A phenylalanine on a β-strand, with helices close by, is the landmark of this site on the target, a DUF2442 domain-containing protein from Hyphomicrobiales. The binder is a nanobody. Nothing here has been measured: every structure and every change in binding comes from a computer prediction.

Target sequence: MKKLPRVATAEPVIHGVLKLIFLDGYEGVIDLRPLIARGKVFTWLQDPENFSGVRVDEYGHSISWTDESGYTLDFGADSLRRDCERQAEIHKLMVG

Starting nanobody: EVQLVESGGRLVRTGGSLRLSCAASGDTSGIDSMGWFRQAPGKEREVVAEILFELDVRWHADFVKGRFTISRDNAKNTVYLQMNSLKPEDTAVYYCAAAGDSLTSGDVDHWGQGTQVTVSS

Co-folded model of the target and the binder:
């Protein structure tokens, strides 16, 4: 896998969980609830309205949130793709 | 024991660019984040940017928004700070930091020795 993934869309399914569609057509779900529950830099995303403000980078290299003070958290598309694929593999094992 | 070694600090003109590097060595198994702080003379040390190793989540302070970018080379336990559009107020000693949690919690586990960045008018 030599091409870097790019995100086309990111949509909250429930608080802390995103559905991602990548430019190559891959669709995946990423569960961020464990990360958000740690607090610290993620504390403000514990508010569902703040979480729903996720934005996709213009060229799809990342998704991000910007808080009221202008601080930005971002997740790289390659890391998101890897985690989506890991989650899908776990789901196949549970169903299959 | 963890060692953090910074490099890349130097004198540049306003509007210039620099790339800082920080290599982590030793037993890095307990490190979950790395990042950069800076301290100007007479000021308190402040967080500049952080990368959390889980999902490579990046955090940047508002005062560097759009100008600095943290990145990581997973294979080499190295983080970078790309610094563009430098201003005289960016003049500071830049410290690499590492933690088993988040740097912004105030509990930094490891510090580098610092690298001086000087931005001239």
């Amino acid at each position: 896998m030599k091409k870097l993934p790019r995100v086309a869309t990111a949509e909250p399914v429930i608080h802390g969980v995103l559905k991602l569609i990548f430019l190559d057509g891959y669709e995946g779900v990423i569960d961020l609830r464990p990360l958000i529950a740690r607090g610290k830099v993620f504390t403000w995303l514990q508010d569902p309205e703040n979480f729903s403000g996720v934005r996709v980078d213009e060229y799809g290299h990342s998704i991000s949130w910007t808080d009221e003070s202008g601080y930005t958290l971002d997740f790289g598309a390659d890391s998101l793709r890897r985690d989506c694929e890991r989650q899908a593999e776990i789901h196949k094992l549970m169903v299959g | 024991e963890v060692q953090l070694v910074e490099s890349g600090g130097r004198l540049v003109r306003t509007g210039g660019s620099l790339r800082l590097s920080c290599a982590a060595s030793g037993d890095t198994s307990g490190i979950d984040s790395m990042g950069w702080f800076r301290q100007a003379p007479g000021k308190e040390r402040e967080v500049v940017a952080e990368i959390l190793f889980e999902l490579d989540v990046r955090w940047h302070a508002d005062f560097v928004k759009g100008r600095f970018t943290i990145s990581r080379d997973n294979a080499k336990n190295t983080v970078y700070l790309q610094m563009n559009s430098l201003k005289p107020e960016d003049t500071a000693v830049y410290y690499c930091a590492a933690a088993g949690d988040s740097l912004t919690s105030g509990d930094v586990d490891h510090w580098g020795q610092g690298t001086q960045v000087t931005v001239s008018s």

Residues are numbered sequentially along each chain, not by an antibody scheme. The starting nanobody, which has no reliable placement on the target, serves as the running best until a candidate outranks it.

The first candidate carries L55D in CDR2 and is predicted to bind worse. The swap trades a hydrophobic side chain for a short, charged one. Neither version docks convincingly, so contacts cannot explain the loss.

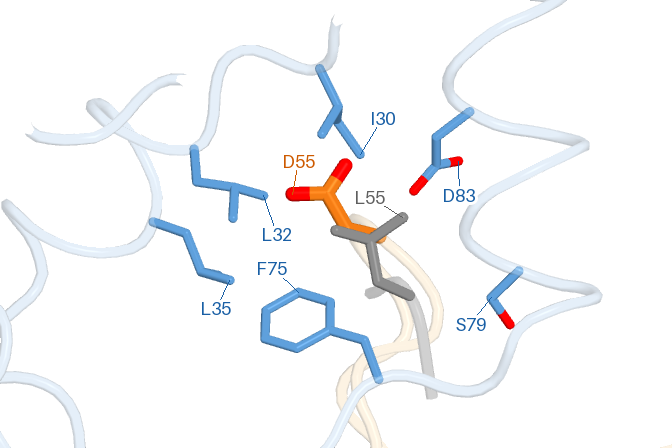
L55D, with the old side chain in gray, the new one in orange, and target residues including Leu35, Phe75 and Asp83 in blue. These views use one predicted model apiece and draw its polar contacts as dashes; some don't hold up in repeat predictions, and the text doesn't count them.

With L55I, computed binding goes down. Isoleucine is as large and oily as leucine but branches closer to the backbone, so shape may matter here. Again there is no dependable structure to check this against.

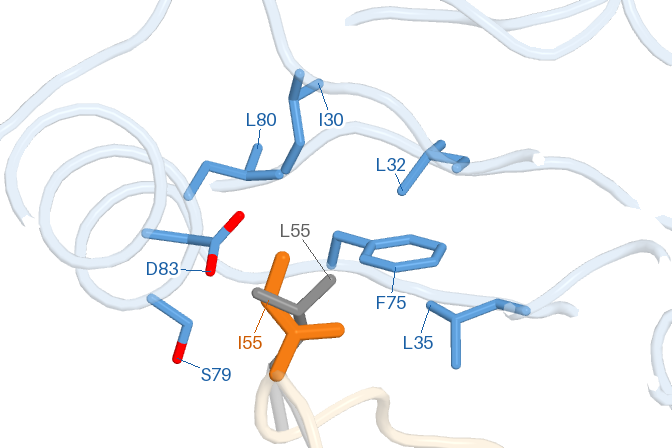
L55I with the target's Ile30, Leu35 and Phe75.

L55Y leaves predicted binding essentially unchanged. The nanobody's placement is still uncertain with the aromatic ring, and Leu55 stays.

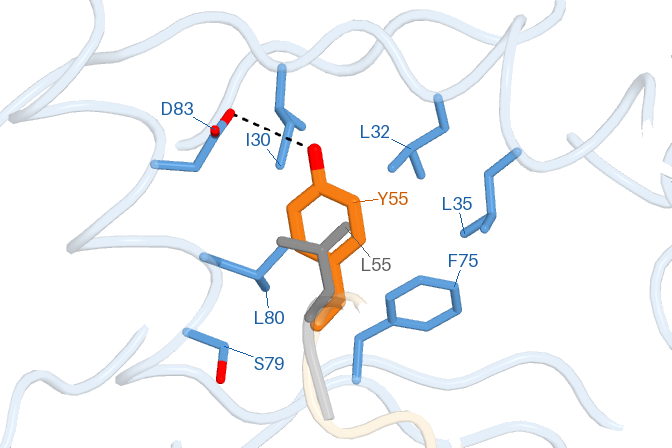
L55Y with the target's Leu32, Phe75 and Ser79.

Further along CDR2, W59Y improves predicted binding. The nanobody now settles into a defined position, with Tyr59 resting against the target's Val41, Tyr71, Thr72 and Leu73. A single ring plausibly fits this largely hydrophobic patch better than tryptophan's two. This candidate becomes the running best.

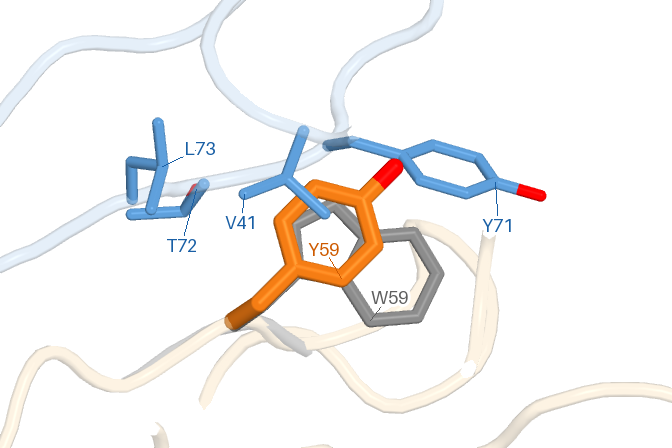
W59Y with the target's Val41, Tyr71, Thr72 and Leu73.

Adding V57I gives a candidate that is predicted to bind worse. Val57 nestles among the target's Phe42, Leu73 and Phe75, whereas the isoleucine version cannot be placed reliably. There may be too little room for even one more carbon.

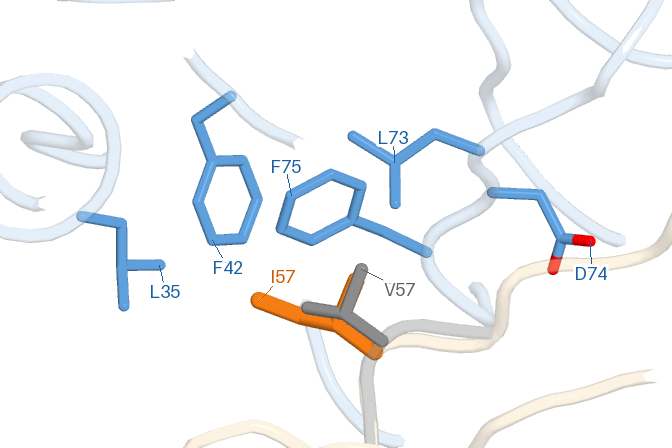
V57I with the target's Phe42, Leu73 and Phe75.

V57R sends computed binding sharply down. A long, charged side chain replaces one that lies against two phenylalanines and a leucine of the target, and the docking becomes uncertain. Both bulk and the cost of burying a charge are likely to contribute.

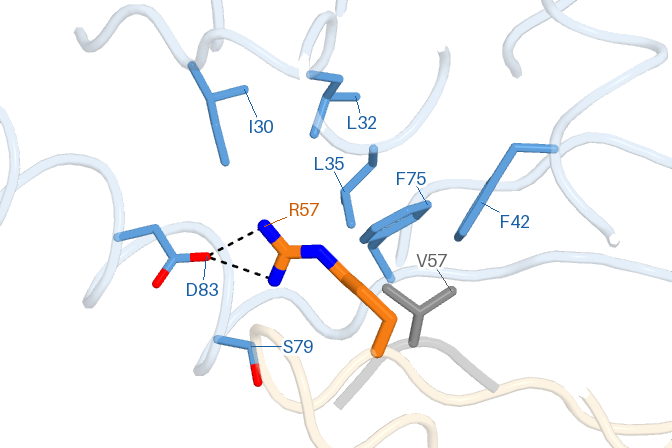
V57R with the target's Leu35, Phe42 and Phe75.

In CDR3, D101Y reduces predicted binding. Asp101 lies against the target's Lys40 and forms a salt bridge with it. Tyrosine cannot supply the negative charge, which may be why this candidate has no clear binding position.

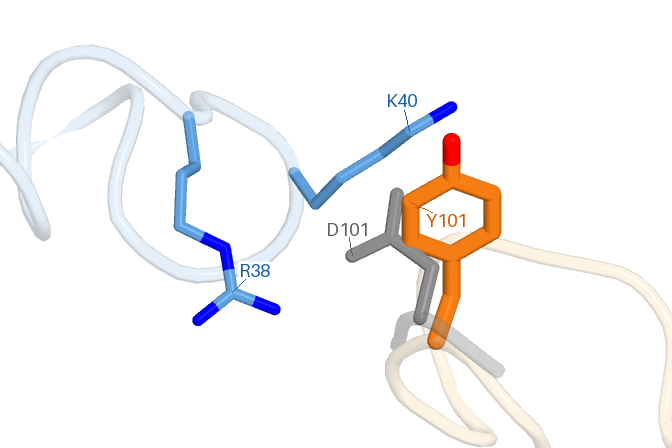
D101Y with the target's Arg38 and Lys40.

The candidate with E54R, in CDR2, is predicted to bind far worse. Glu54 touches the target's Leu35 and pairs with its Arg38. Reversing the charge probably turns that attraction into repulsion, and no trustworthy arrangement remains.

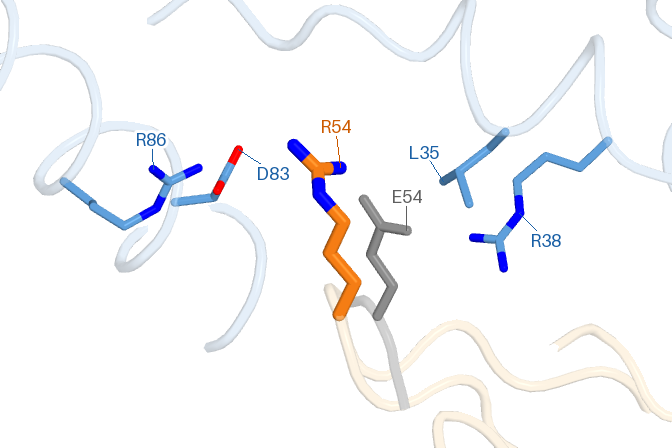
E54R with the target's Leu35, Arg38, Asp83 and Arg86.

With E54D, predicted binding is about the same. The shorter aspartate keeps the salt bridge to the target's Arg38 but no longer reaches Leu35, suggesting that charge matters more here than length. The running best retains Glu54.

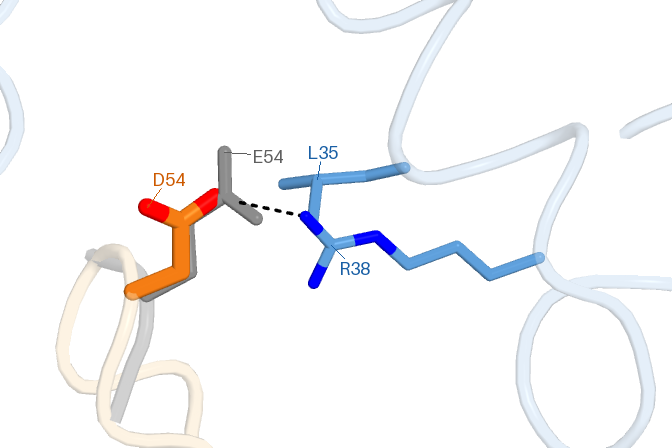
E54D with the target's Leu35 and Arg38.

L55Y is tried again, now alongside Tyr59, and computed binding goes down. Leu55 sits against the target's Phe75 and Asp83 and makes a backbone hydrogen bond to Ser79; with tyrosine, the complex is poorly defined. A swap that looks neutral in an unsettled design can apparently cost something once there is a fit to disturb.

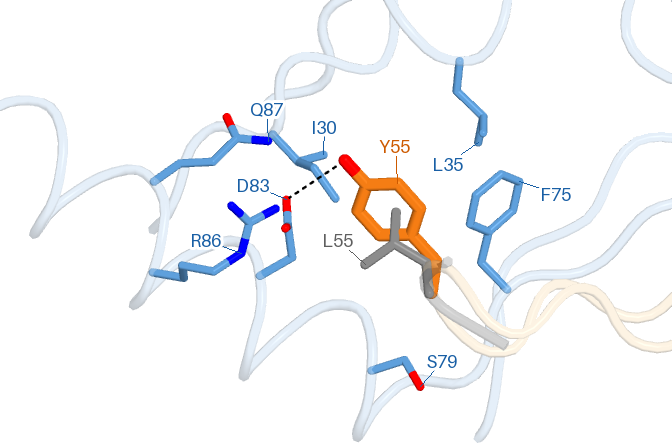
L55Y with the target's Phe75, Ser79 and Asp83.

After D101K, predicted binding is reduced. The acidic partner of the target's Lys40 becomes another lysine, and the nanobody loses its defined position. Repulsion between like charges is a reasonable explanation.

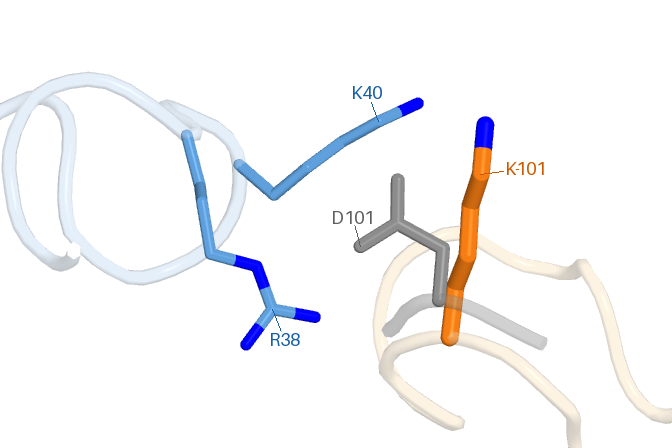
D101K with the target's Arg38 and Lys40.

The L55A candidate is predicted to bind worse. Alanine's methyl group probably cannot cover the surface that leucine occupies on the target's Phe75 and Asp83, though the new structure is too uncertain to show a gap.

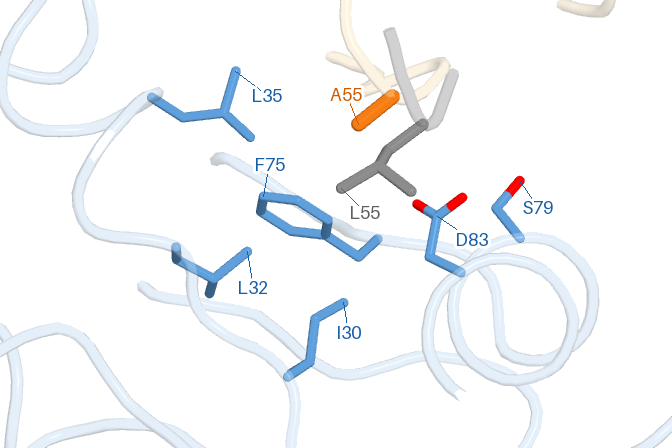
L55A with the target's Leu35, Phe75 and Asp83.

D101Q lowers computed binding. Glutamine is polar but cannot form a salt bridge with the target's Lys40, and the placement is again unreliable. Aromatic, basic and neutral polar replacements all fall short, which points to the negative charge as the useful feature of Asp101.

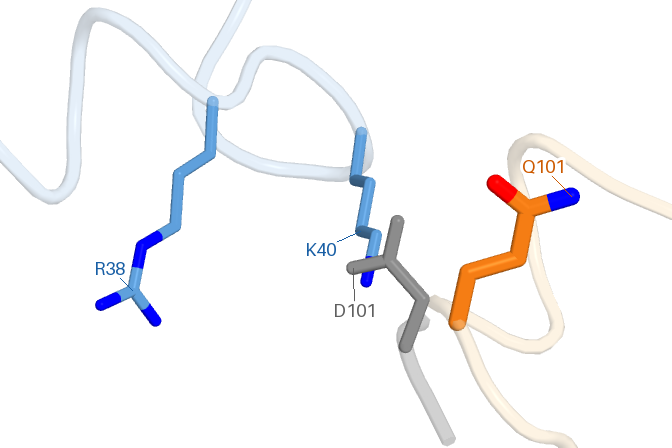
D101Q with the target's Arg38 and Lys40.

With V57P, computed binding goes up. Proline keeps valine's contacts with the target's Phe42 and Phe75 while letting go of Leu73. Elsewhere, the binder's Leu55 reaches the target's Ile30, and the binder's Asp107 gains a salt bridge to the target's Lys40. Unlike isoleucine or arginine, proline adds no bulk, and its ring may hold CDR2 in a suitable shape. Pro57 joins Tyr59 in the running best.

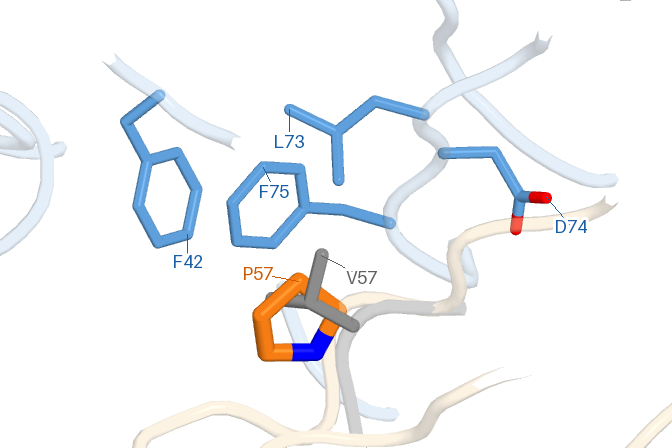
V57P with the target's Phe42, Leu73, Asp74 and Phe75.

L52V shortens another CDR2 side chain, and predicted binding is improved. Leucine and valine both touch the target's Phe42, and the bridge from the binder's Asp107 to the target's Lys40 disappears. The contacts therefore do not explain the gain, although a smaller residue might let the loop sit more comfortably. Val52 is carried forward.

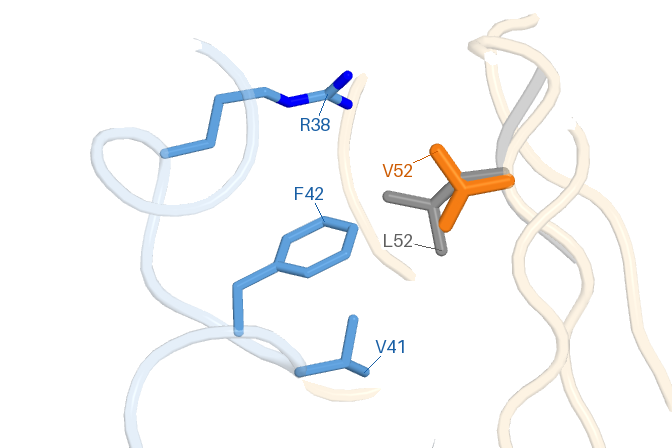
L52V with the target's Arg38, Val41 and Phe42.

On this new background, L55Y greatly reduces predicted binding. Leu55 here meets the target's Leu35, Phe75 and Asp83. Tyrosine keeps those partners, adds Ile30 and Leu32, and forms a hydrogen bond to the target's Gln87. Extra contacts need not mean a better fit: the ring may crowd the interface, but the contacts themselves do not reveal the cause.

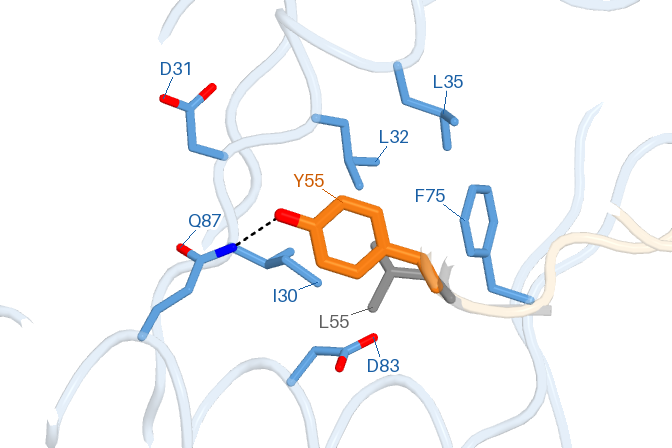
L55Y with the target's Ile30, Leu32, Phe75 and Gln87.

The candidate with R58W, also in CDR2, is predicted to bind much worse. Arg58 lies along the target's Asp74, joined to it by a salt bridge and a hydrogen bond between the backbones. Tryptophan removes the charge and adds a rigid, bulky ring, which may also upset the backbone pairing. No convincing complex emerges, and Arg58 stays.

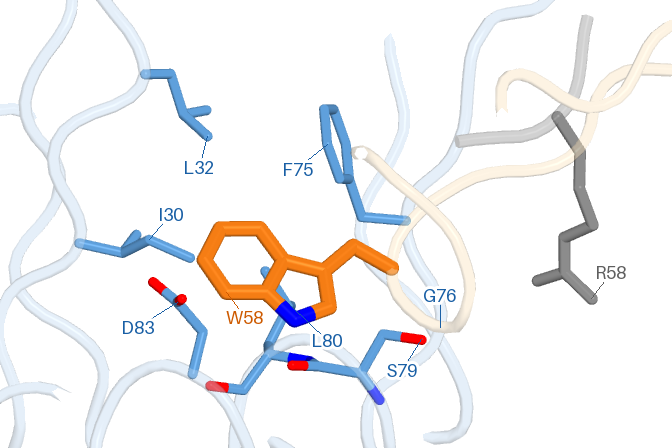
R58W laid onto the earlier design's pose, with the target's Phe75, Gly76 and Ser79.

The best design overall combines L52V, V57P and W59Y. It is predicted to bind far better than the start, though its modelled interface is only moderately certain.

Final nanobody: EVQLVESGGRLVRTGGSLRLSCAASGDTSGIDSMGWFRQAPGKEREVVAEIVFELDPRYHADFVKGRFTISRDNAKNTVYLQMNSLKPEDTAVYYCAAAGDSLTSGDVDHWGQGTQVTVSS

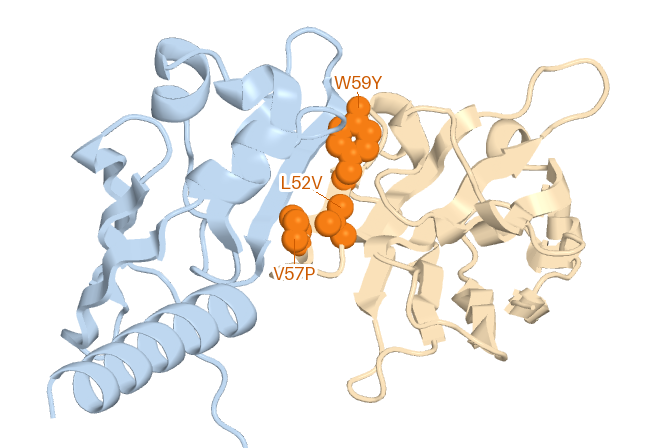
The whole final complex, with the target in pale blue, the binder in pale orange, and the side chains changed by L52V, V57P and W59Y as orange spheres.

The predictions favor a binder whose CDR2 covers the target's hydrophobic surface with closely fitted side chains. That means valine at 52 against the target's Phe42, leucine at 55 against its Leu35 and Phe75, proline at 57 against both phenylalanines, and tyrosine at 59 against its Val41, Tyr71 and Leu73. Beside these, the binder's Arg58 and framework His60 pair backbone to backbone with the target's strand at Asp74 and Thr72, while CDR3 rests on the target's Lys40 and Val41.

They also favor complementary charges: arginine at 58 for the target's Asp74, and acidic residues at 54 and 101 near its Arg38 and Lys40. The exact pairings can shift, since in the final model Asp101 bridges to the target's Arg38 and Glu54 only touches its Leu35. The swaps to avoid, on these predictions, are those that put a positive charge at 54, remove the acid at 101, enlarge residue 57, put tryptophan at 58 or 59, or depart from leucine's size and shape at 55.